# Shaping a nanobody against a DUF1187 domain-containing protein

The surface this binder covers on its target, a DUF1187 domain-containing protein, takes in an exposed strand, the loop leading into it and the end of a nearby helix. The binder is a 126-residue nanobody.

Target sequence: MGTMKMAKKYQITAEVKKGDQEWASVALNRDSPMTEESLAKSFATVKKGFGNSKIDVQVRNFECVKV

Starting nanobody: QVQLQESGGGLVQAGGSLRLSCAASERLSSLGAVGWFRQGPGKEREFAAAIEFREDILYYADSVKGRFTISRDNDKNTVYLQMNSLKPDDTAVYYCAATRKSDSYFDTRPESMDYWGQGTQVTVSS

This is the structural model for those sequences.
């Protein structure tokens, strides 16, 4: 039996569309809350050194629930 | 190089369930993400579900949302796909795929994946 991390405090769910990809449902758990804008920004972030294209990111049905 | 071995495929009636397993040849923590893709007869390979390990982010295509659940067991270096309420349209070869990239959120396109398993057939009869 492996050691599990402590349970996270917030569950974030949303639907995300990156560029011309299809919509996908995403779910993640965090110790701190997250805003829709922050989630969109995280998906749009590309580490430097590769490409200079902007990735448009749309988010819908965003929820952040304390658990 | 990471080796991926799928198992758990088979024949099941519509409405039934199957659980697929993808065993990796190294620790999941050394990978950025593992995903499941599927290719039905005469169709292109398409995204079904994925887990990104850095933040345990789960991804689902609209066609499987609410019916499929992805999970992992770090001790076994294994990712699972629990498939419930199966439909004939879910008939496909299911592939496990992995990427080492962890510097951006998961890309659902097949061309973003670095390693592929051999596939396991899932057939859902009506």
């Amino acid at each position: 039996m492996g050691t599990m991390k402590m349970a996270k405090k917030y569950q974030i769910t949303a639907e995300v569309k990156k560029g011309d990809q299809e919509w996908a449902s995403v779910a993640l758990n965090r110790d701190s809350p997250m805003t829709e804008e922050s989630l969109a920004k995280s998906f749009a972030t590309v580490k430097k050194g590769f490409g200079n294209s902007k990735i448009d990111v749309q988010v819908r049905n965003f929820e952040c629930v304390k658990v | 190089q990471v080796q991926l071995q799928e198992s758990g495929g088979g024949l099941v009636q519509a409405g039934g369930s199957l659980r697929l397993s993808c065993a990796a040849s190294e620790r999941l923590s050394s990978l950025g993400a593992v995903g499941w893709f599927r290719q039905g007869p005469g169709k292109e390979r398409e995204f079904a579900a994925a887990i990104e390990f850095r933040e345990d982010i789960l991804y689902y295509a609209d066609s499987v949302k609410g019916r499929f659940t992805i999970s992992r067991d770090n001790d076994k270096n294994t990712v699972y796909l629990q498939m419930n309420s199966l439909k004939p349209d879910d008939t496909a070869v299911y592939y496990c795929a992995a990427t080492r990239k962890s510097d951006s959120y998961f890309d659902t396109r097949p061309e973003s994946m670095d390693y592929w398993g051999q596939g396991t057939q899932v057939t859902v009869s009506s």

Residues are numbered sequentially along each chain, not by an antibody scheme. All structures and binding changes here are computed predictions, not measurements. Each round makes substitutions in the template, the best nanobody so far.

## Round 1: CDR3 position 108

How does p.Thr108Asn alter the predicted interaction with the target? It is diminished, and the starting design remains the template. Thr108 hydrogen-bonds to target Gln21 through backbone and side chain, whereas Asn108 only grazes target Gln21, Glu22 and Ala24. Being polar is apparently not enough to hold this loop.

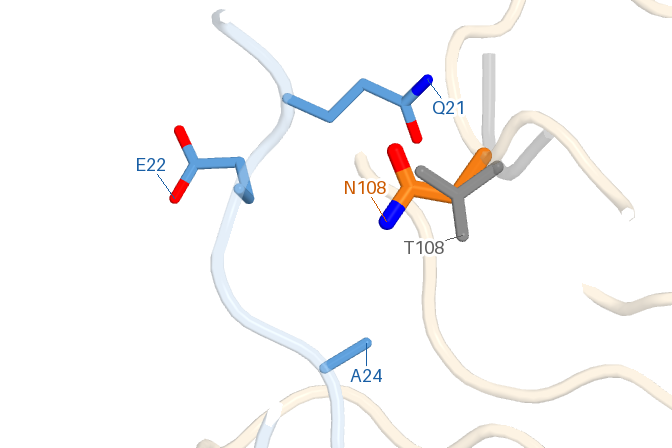
p.Thr108Asn beside target Gln21, Glu22 and Ala24, with the old side chain gray, the new one orange and target residues blue. In every panel, a dashed line is a polar contact in that particular model; the text follows the consensus of the predictions, so the two can differ.

## Round 2: CDR3 position 103

Would p.Asp103Tyr leave the nanobody binding any differently from the template? Yes, more weakly in the prediction, so it is dropped. Asp103 rests against target Lys47, while tyrosine finds no lasting partner. A small acid may suit this lysine-bearing loop better than a bulky neutral ring.

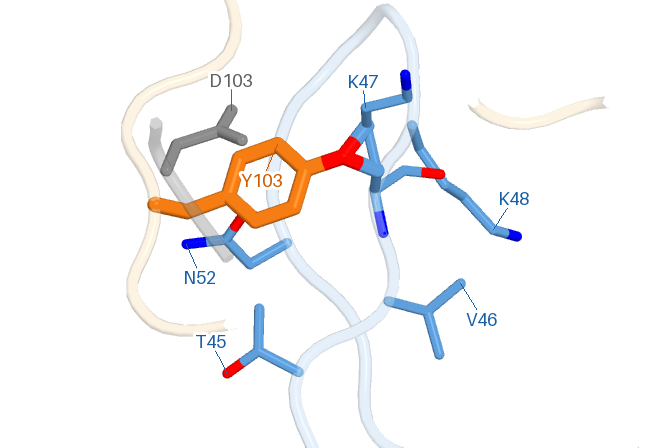
p.Asp103Tyr near target Thr45, Val46, Lys47, Lys48 and Asn52.

## Round 3: CDR3 positions 105 and 106

Is predicted binding lower or higher after p.Tyr105Asp with p.Phe106Met? Lower, and neither is kept. Tyr105 lies against target Ser42 and Phe43, and its backbone bonds to target Lys18. Asp105 meets target Val46 instead, while Met106, replacing a phenylalanine that only brushes Lys18, takes over the backbone bond.

Binder Ile57 gains target Phe43, but binder Asp103, Asp107 and Arg109 lose contacts. Uncovering the helix may be costly, though the substitutions cannot be separated.

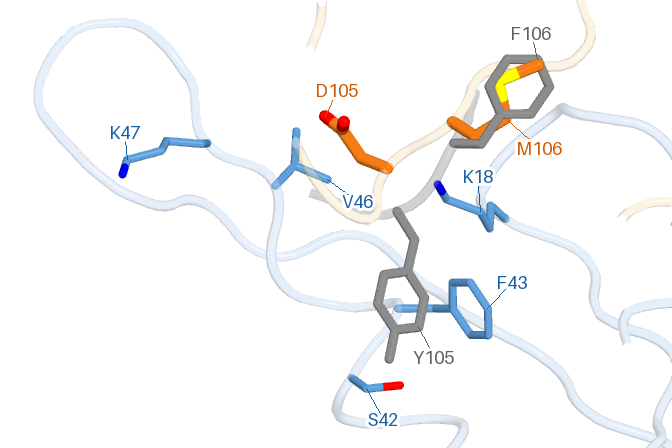
p.Tyr105Asp and p.Phe106Met with target Lys18, Ser42, Phe43, Val46 and Lys47.

## Round 4: CDR3 position 105

Which is predicted to bind more tightly, the p.Tyr105Leu variant or the template? The template, which stays. Leucine touches target Lys18 and Phe43 but gives up Ser42 and the backbone bond. Binder Ile57 again reaches Phe43, and binder Arg109 leaves target Gln21. Leucine may be too short to cover the helix as tyrosine does.

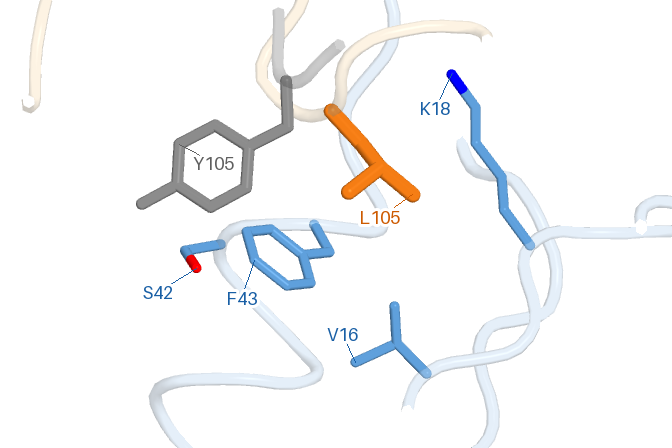
p.Tyr105Leu among target Val16, Lys18, Ser42 and Phe43.

## Round 5: CDR3 position 108

Can you tell me whether p.Thr108Ile improves or worsens predicted binding? It improves it, and this variant becomes the template. Isoleucine keeps the backbone bond to target Gln21 but cannot make threonine's side-chain bond, and binder Asp103 slips off target Lys47. No new contact explains the gain. Isoleucine branches like threonine, so it may preserve the loop's shape while offering more nonpolar surface.

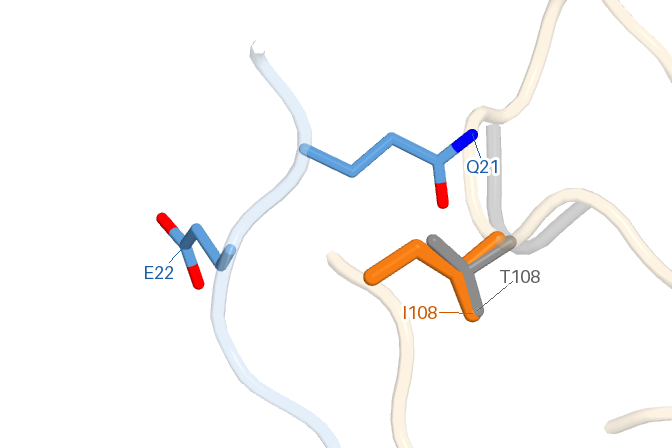
p.Thr108Ile beside target Gln21 and Glu22.

## Round 6: CDR3 positions 103 and 109

How do p.Asp103Gln and p.Arg109Ser together alter the predicted interaction? It is greatly diminished, and both are discarded. Asp103 now only skims target Lys48, and Arg109 leans on target Gln21; neither replacement holds a steady contact. Serine probably lacks arginine's reach, but losing the acid could also matter.

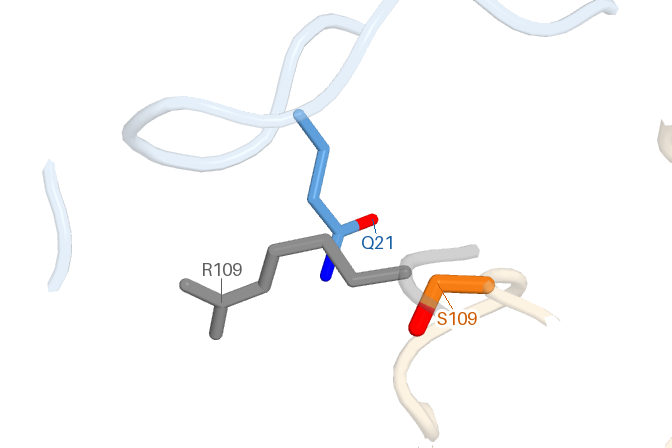
p.Arg109Ser with target Gln21.

## Round 7: CDR2 positions 57 and 58

Would p.Ile57Met with p.Leu58Tyr change how the nanobody binds? Yes, it is predicted to bind more weakly, so the template stands. Met57 keeps isoleucine's contact with target Leu28 and adds Phe43. Tyr58 retains leucine's backbone pairing with target Ala27. The contacts do not explain the decline, and an extra one evidently guarantees nothing.

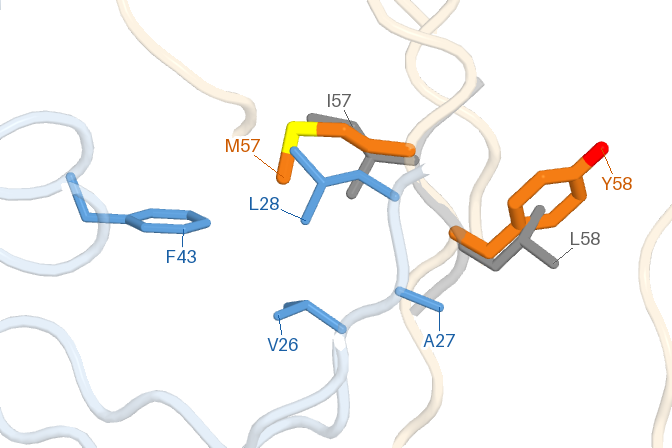
p.Ile57Met and p.Leu58Tyr along target Val26, Ala27, Leu28 and Phe43.

## Round 8: CDR2 position 55 and CDR3 position 109

Is predicted binding lower or higher after p.Glu55Ala with p.Arg109Thr? Lower, and the pair is set aside. Glu55 lightly touches target Leu28 and Arg30, alanine only Leu28. Thr109 loses arginine's contact with target Gln21, as serine does. This hints that position 109 needs length, although removing an acid near Arg30 may contribute.

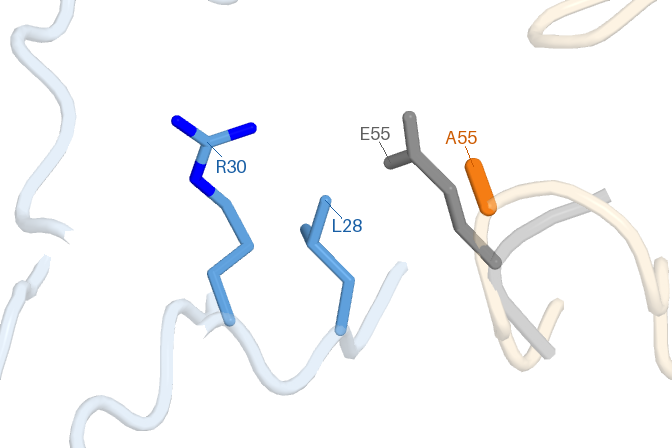
p.Glu55Ala near target Leu28 and Arg30.

## Round 9: CDR3 positions 104 and 111

Which is predicted to bind more tightly, the template or a variant with p.Ser104Asp and p.Glu111Arg? The variant, which becomes the template. Ser104 hardly meets target Thr45, whereas Asp104 sits against target Val46 and hydrogen-bonds to the backbone of Lys47. Binder Asp103 also returns to Lys47.

An acid plausibly suits this positively charged loop. Position 111 has no steady target contact before or after, but an indirect contribution cannot be excluded.

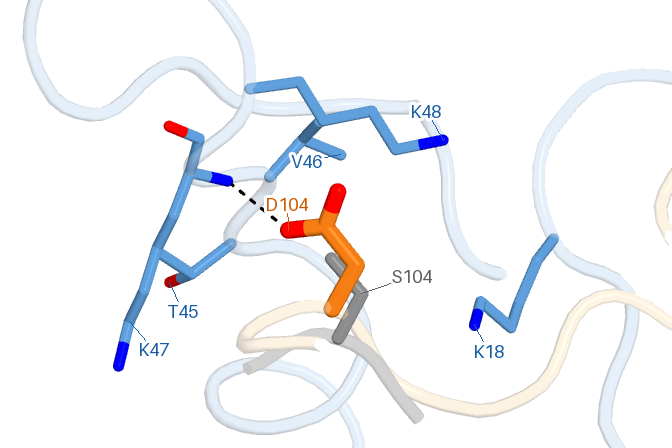
p.Ser104Asp with target Lys18, Thr45, Val46, Lys47 and Lys48.

## Round 10: CDR1 position 34 and CDR3 position 105

Does p.Val34Ile with p.Tyr105Arg improve or worsen predicted binding? It improves it, and both enter the template. Arg105 covers target Ser42 and Phe43 as tyrosine does, perhaps using its long hydrocarbon stem, but lacks the backbone bond to Lys18. Neither residue at position 34 steadily touches the target.

Binder Asp62 loses a salt bridge to target Arg60, and binder Asp103 and Asp107 stop resting on target Lys47 and Gln21, respectively. The contacts leave the gain unexplained, and neither substitution can claim it alone.

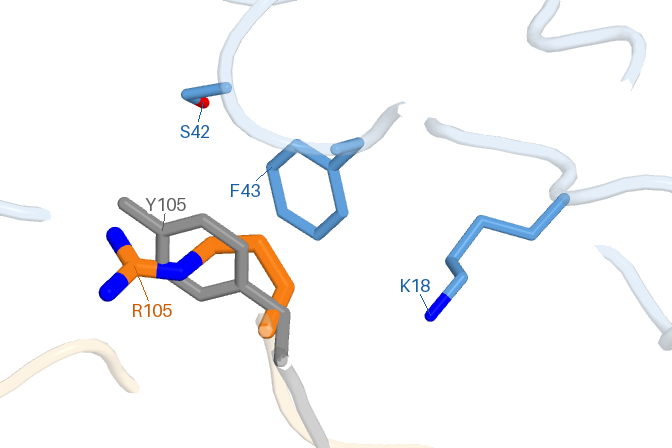
p.Tyr105Arg beside target Lys18, Ser42 and Phe43.

## Round 11: CDR3 positions 105 and 108

How do p.Arg105Phe and p.Ile108Thr alter the predicted interaction? It is sharply diminished, and the template is retained. Phe105 still covers target Ser42 and Phe43 and restores the backbone bond to Lys18. In this template Ile108 nestles against target Gln21 and Glu22, a fit that threonine trades for a side-chain bond to Gln21. That reversal probably contributes, given round 5, but so may the loss of arginine.

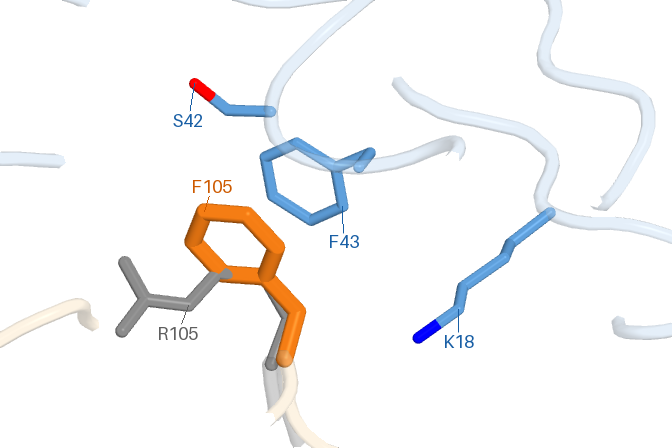
p.Arg105Phe with target Lys18, Ser42 and Phe43.

## Round 12: CDR2 position 59

Would p.Tyr59Asp leave the nanobody binding any differently? Yes, far more weakly in the prediction, and it is rejected. Tyr59 lies across target Val26 and Phe43, linking strand and helix. The variant cannot be placed reliably, so its contacts are unknown. A short, charged side chain is probably a poor match for this hydrophobic patch.

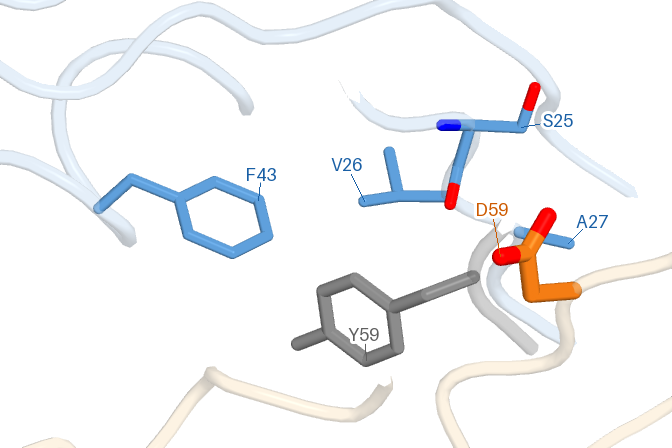
p.Tyr59Asp near target Ser25, Val26, Ala27 and Phe43.

## Round 13: CDR2 position 54

Is predicted binding lower or higher after p.Arg54Gly? Neither; it is essentially the same, and the template keeps arginine. Neither residue has a steady target contact, which may explain the tolerance. Binder Asp103, Asp104 and Asp107 gain contacts with target Lys47, Lys48 and Lys18, respectively, without evident benefit.

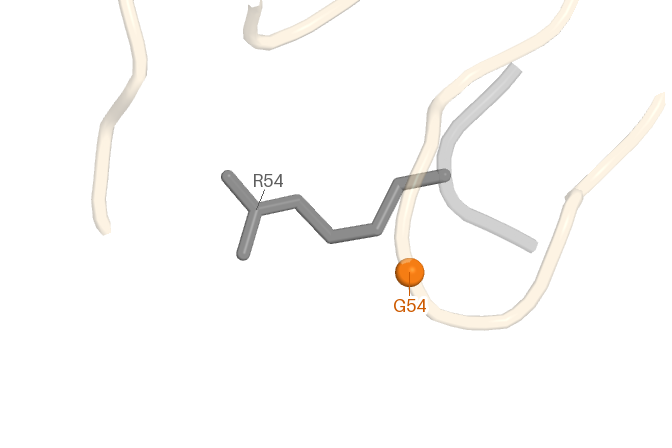
p.Arg54Gly, with no target residue close enough to draw.

## Round 14: CDR3 positions 106 and 108

Which is predicted to bind more tightly, a variant with p.Phe106Trp and p.Ile108Ser or the template? The template, so neither is adopted. Tryptophan, like phenylalanine, only brushes target Lys18. Ser108 keeps the backbone bond to target Gln21 and adds a side-chain bond, but loses isoleucine's fit against Gln21 and Glu22. Binder Asp62 picks up target Trp23. Nonpolar bulk again seems preferable at 108, although tryptophan's share is unknown.

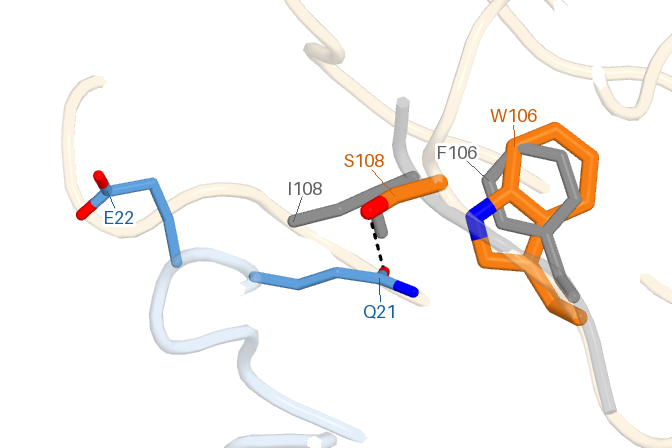
p.Ile108Ser and p.Phe106Trp, with target Gln21 and Glu22.

## Round 15: CDR2 position 59 and CDR3 position 107

Can you tell me whether p.Tyr59Phe with p.Asp107Glu improves or worsens predicted binding? It worsens it greatly, and both are left out. Phe59 preserves the contacts with target Val26 and Phe43, but the longer Glu107 loses aspartate's hydrogen bond and merely grazes target Gln21.

Binder Ile108 loses its fit against Gln21 and Glu22, and binder Lys65 its bond to target Ser25, while binder Arg109 gains a salt bridge to target Asp20. CDR3 may have shifted, though tyrosine's missing hydroxyl could also matter.

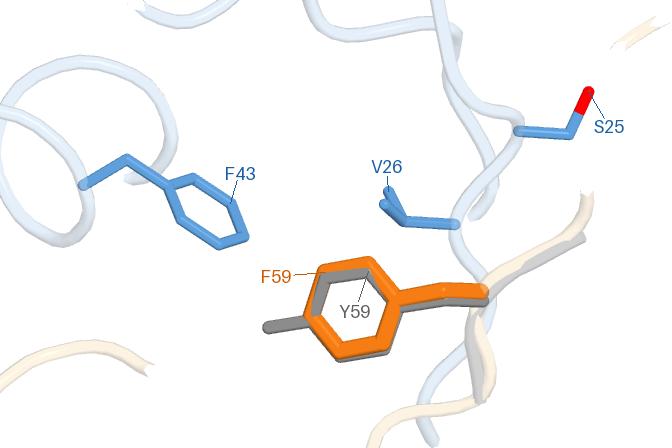
p.Tyr59Phe with target Ser25, Val26 and Phe43.

## Round 16: CDR3 position 107

How does p.Asp107Ala alter the predicted interaction? It is diminished, so aspartate stays. Alanine cannot make the side-chain bond to target Gln21, and binder Ile108 again loses its fit against Gln21 and Glu22. New contacts from binder Asp104 and Phe106 to target Lys18, and from binder Arg105 to target Ser42, do not compensate. Asp107 may therefore help seat its neighbor.

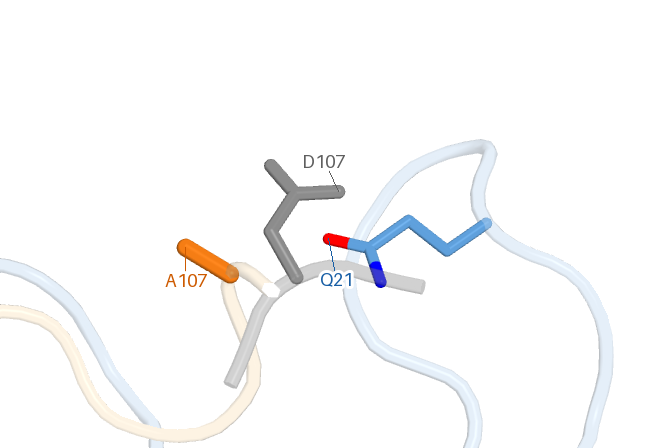
p.Asp107Ala beside target Gln21.

## What does this target want from a binder?

The best design is the template from round 10, carrying p.Val34Ile, p.Ser104Asp, p.Tyr105Arg, p.Thr108Ile and p.Glu111Arg. It is predicted to bind far better than the start, with a confidently modelled interface.

Final nanobody: QVQLQESGGGLVQAGGSLRLSCAASERLSSLGAIGWFRQGPGKEREFAAAIEFREDILYYADSVKGRFTISRDNDKNTVYLQMNSLKPDDTAVYYCAATRKSDDRFDIRPRSMDYWGQGTQVTVSS

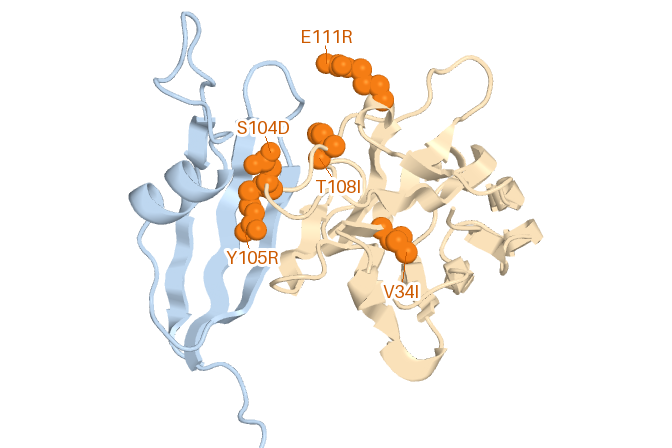
The final complex, with the target pale blue, the binder pale orange and side chains that differ from the start as orange spheres.

Along the target's strand, the predictions favor keeping backbone pairing from binder Leu58 and Tyr60 to target Ala27 and Ser25. Binder Ile57 covers target Leu28, and binder Lys65 forms a salt bridge with target Glu15. Position 59 appears to need a ring, with tyrosine the best seen, over target Val26 and Phe43.

At target Ser42 and Phe43, they favor a long side chain at binder position 105, with arginine in the best design. Around target Gln21, they favor a short hydrogen-bonding aspartate at 107, a branched nonpolar isoleucine at 108 and probably a long arginine at 109. Asp104 arrives in a favorable pair, but its contacts do not persist in the final model.

The predictions argue against aspartate at 59, shorter side chains at 105 or 109, small polar residues at 108 and replacing Asp103 or Asp107, though several of these lessons rest on paired substitutions. Nor do they reward added contacts that come at the expense of the fit around target Gln21.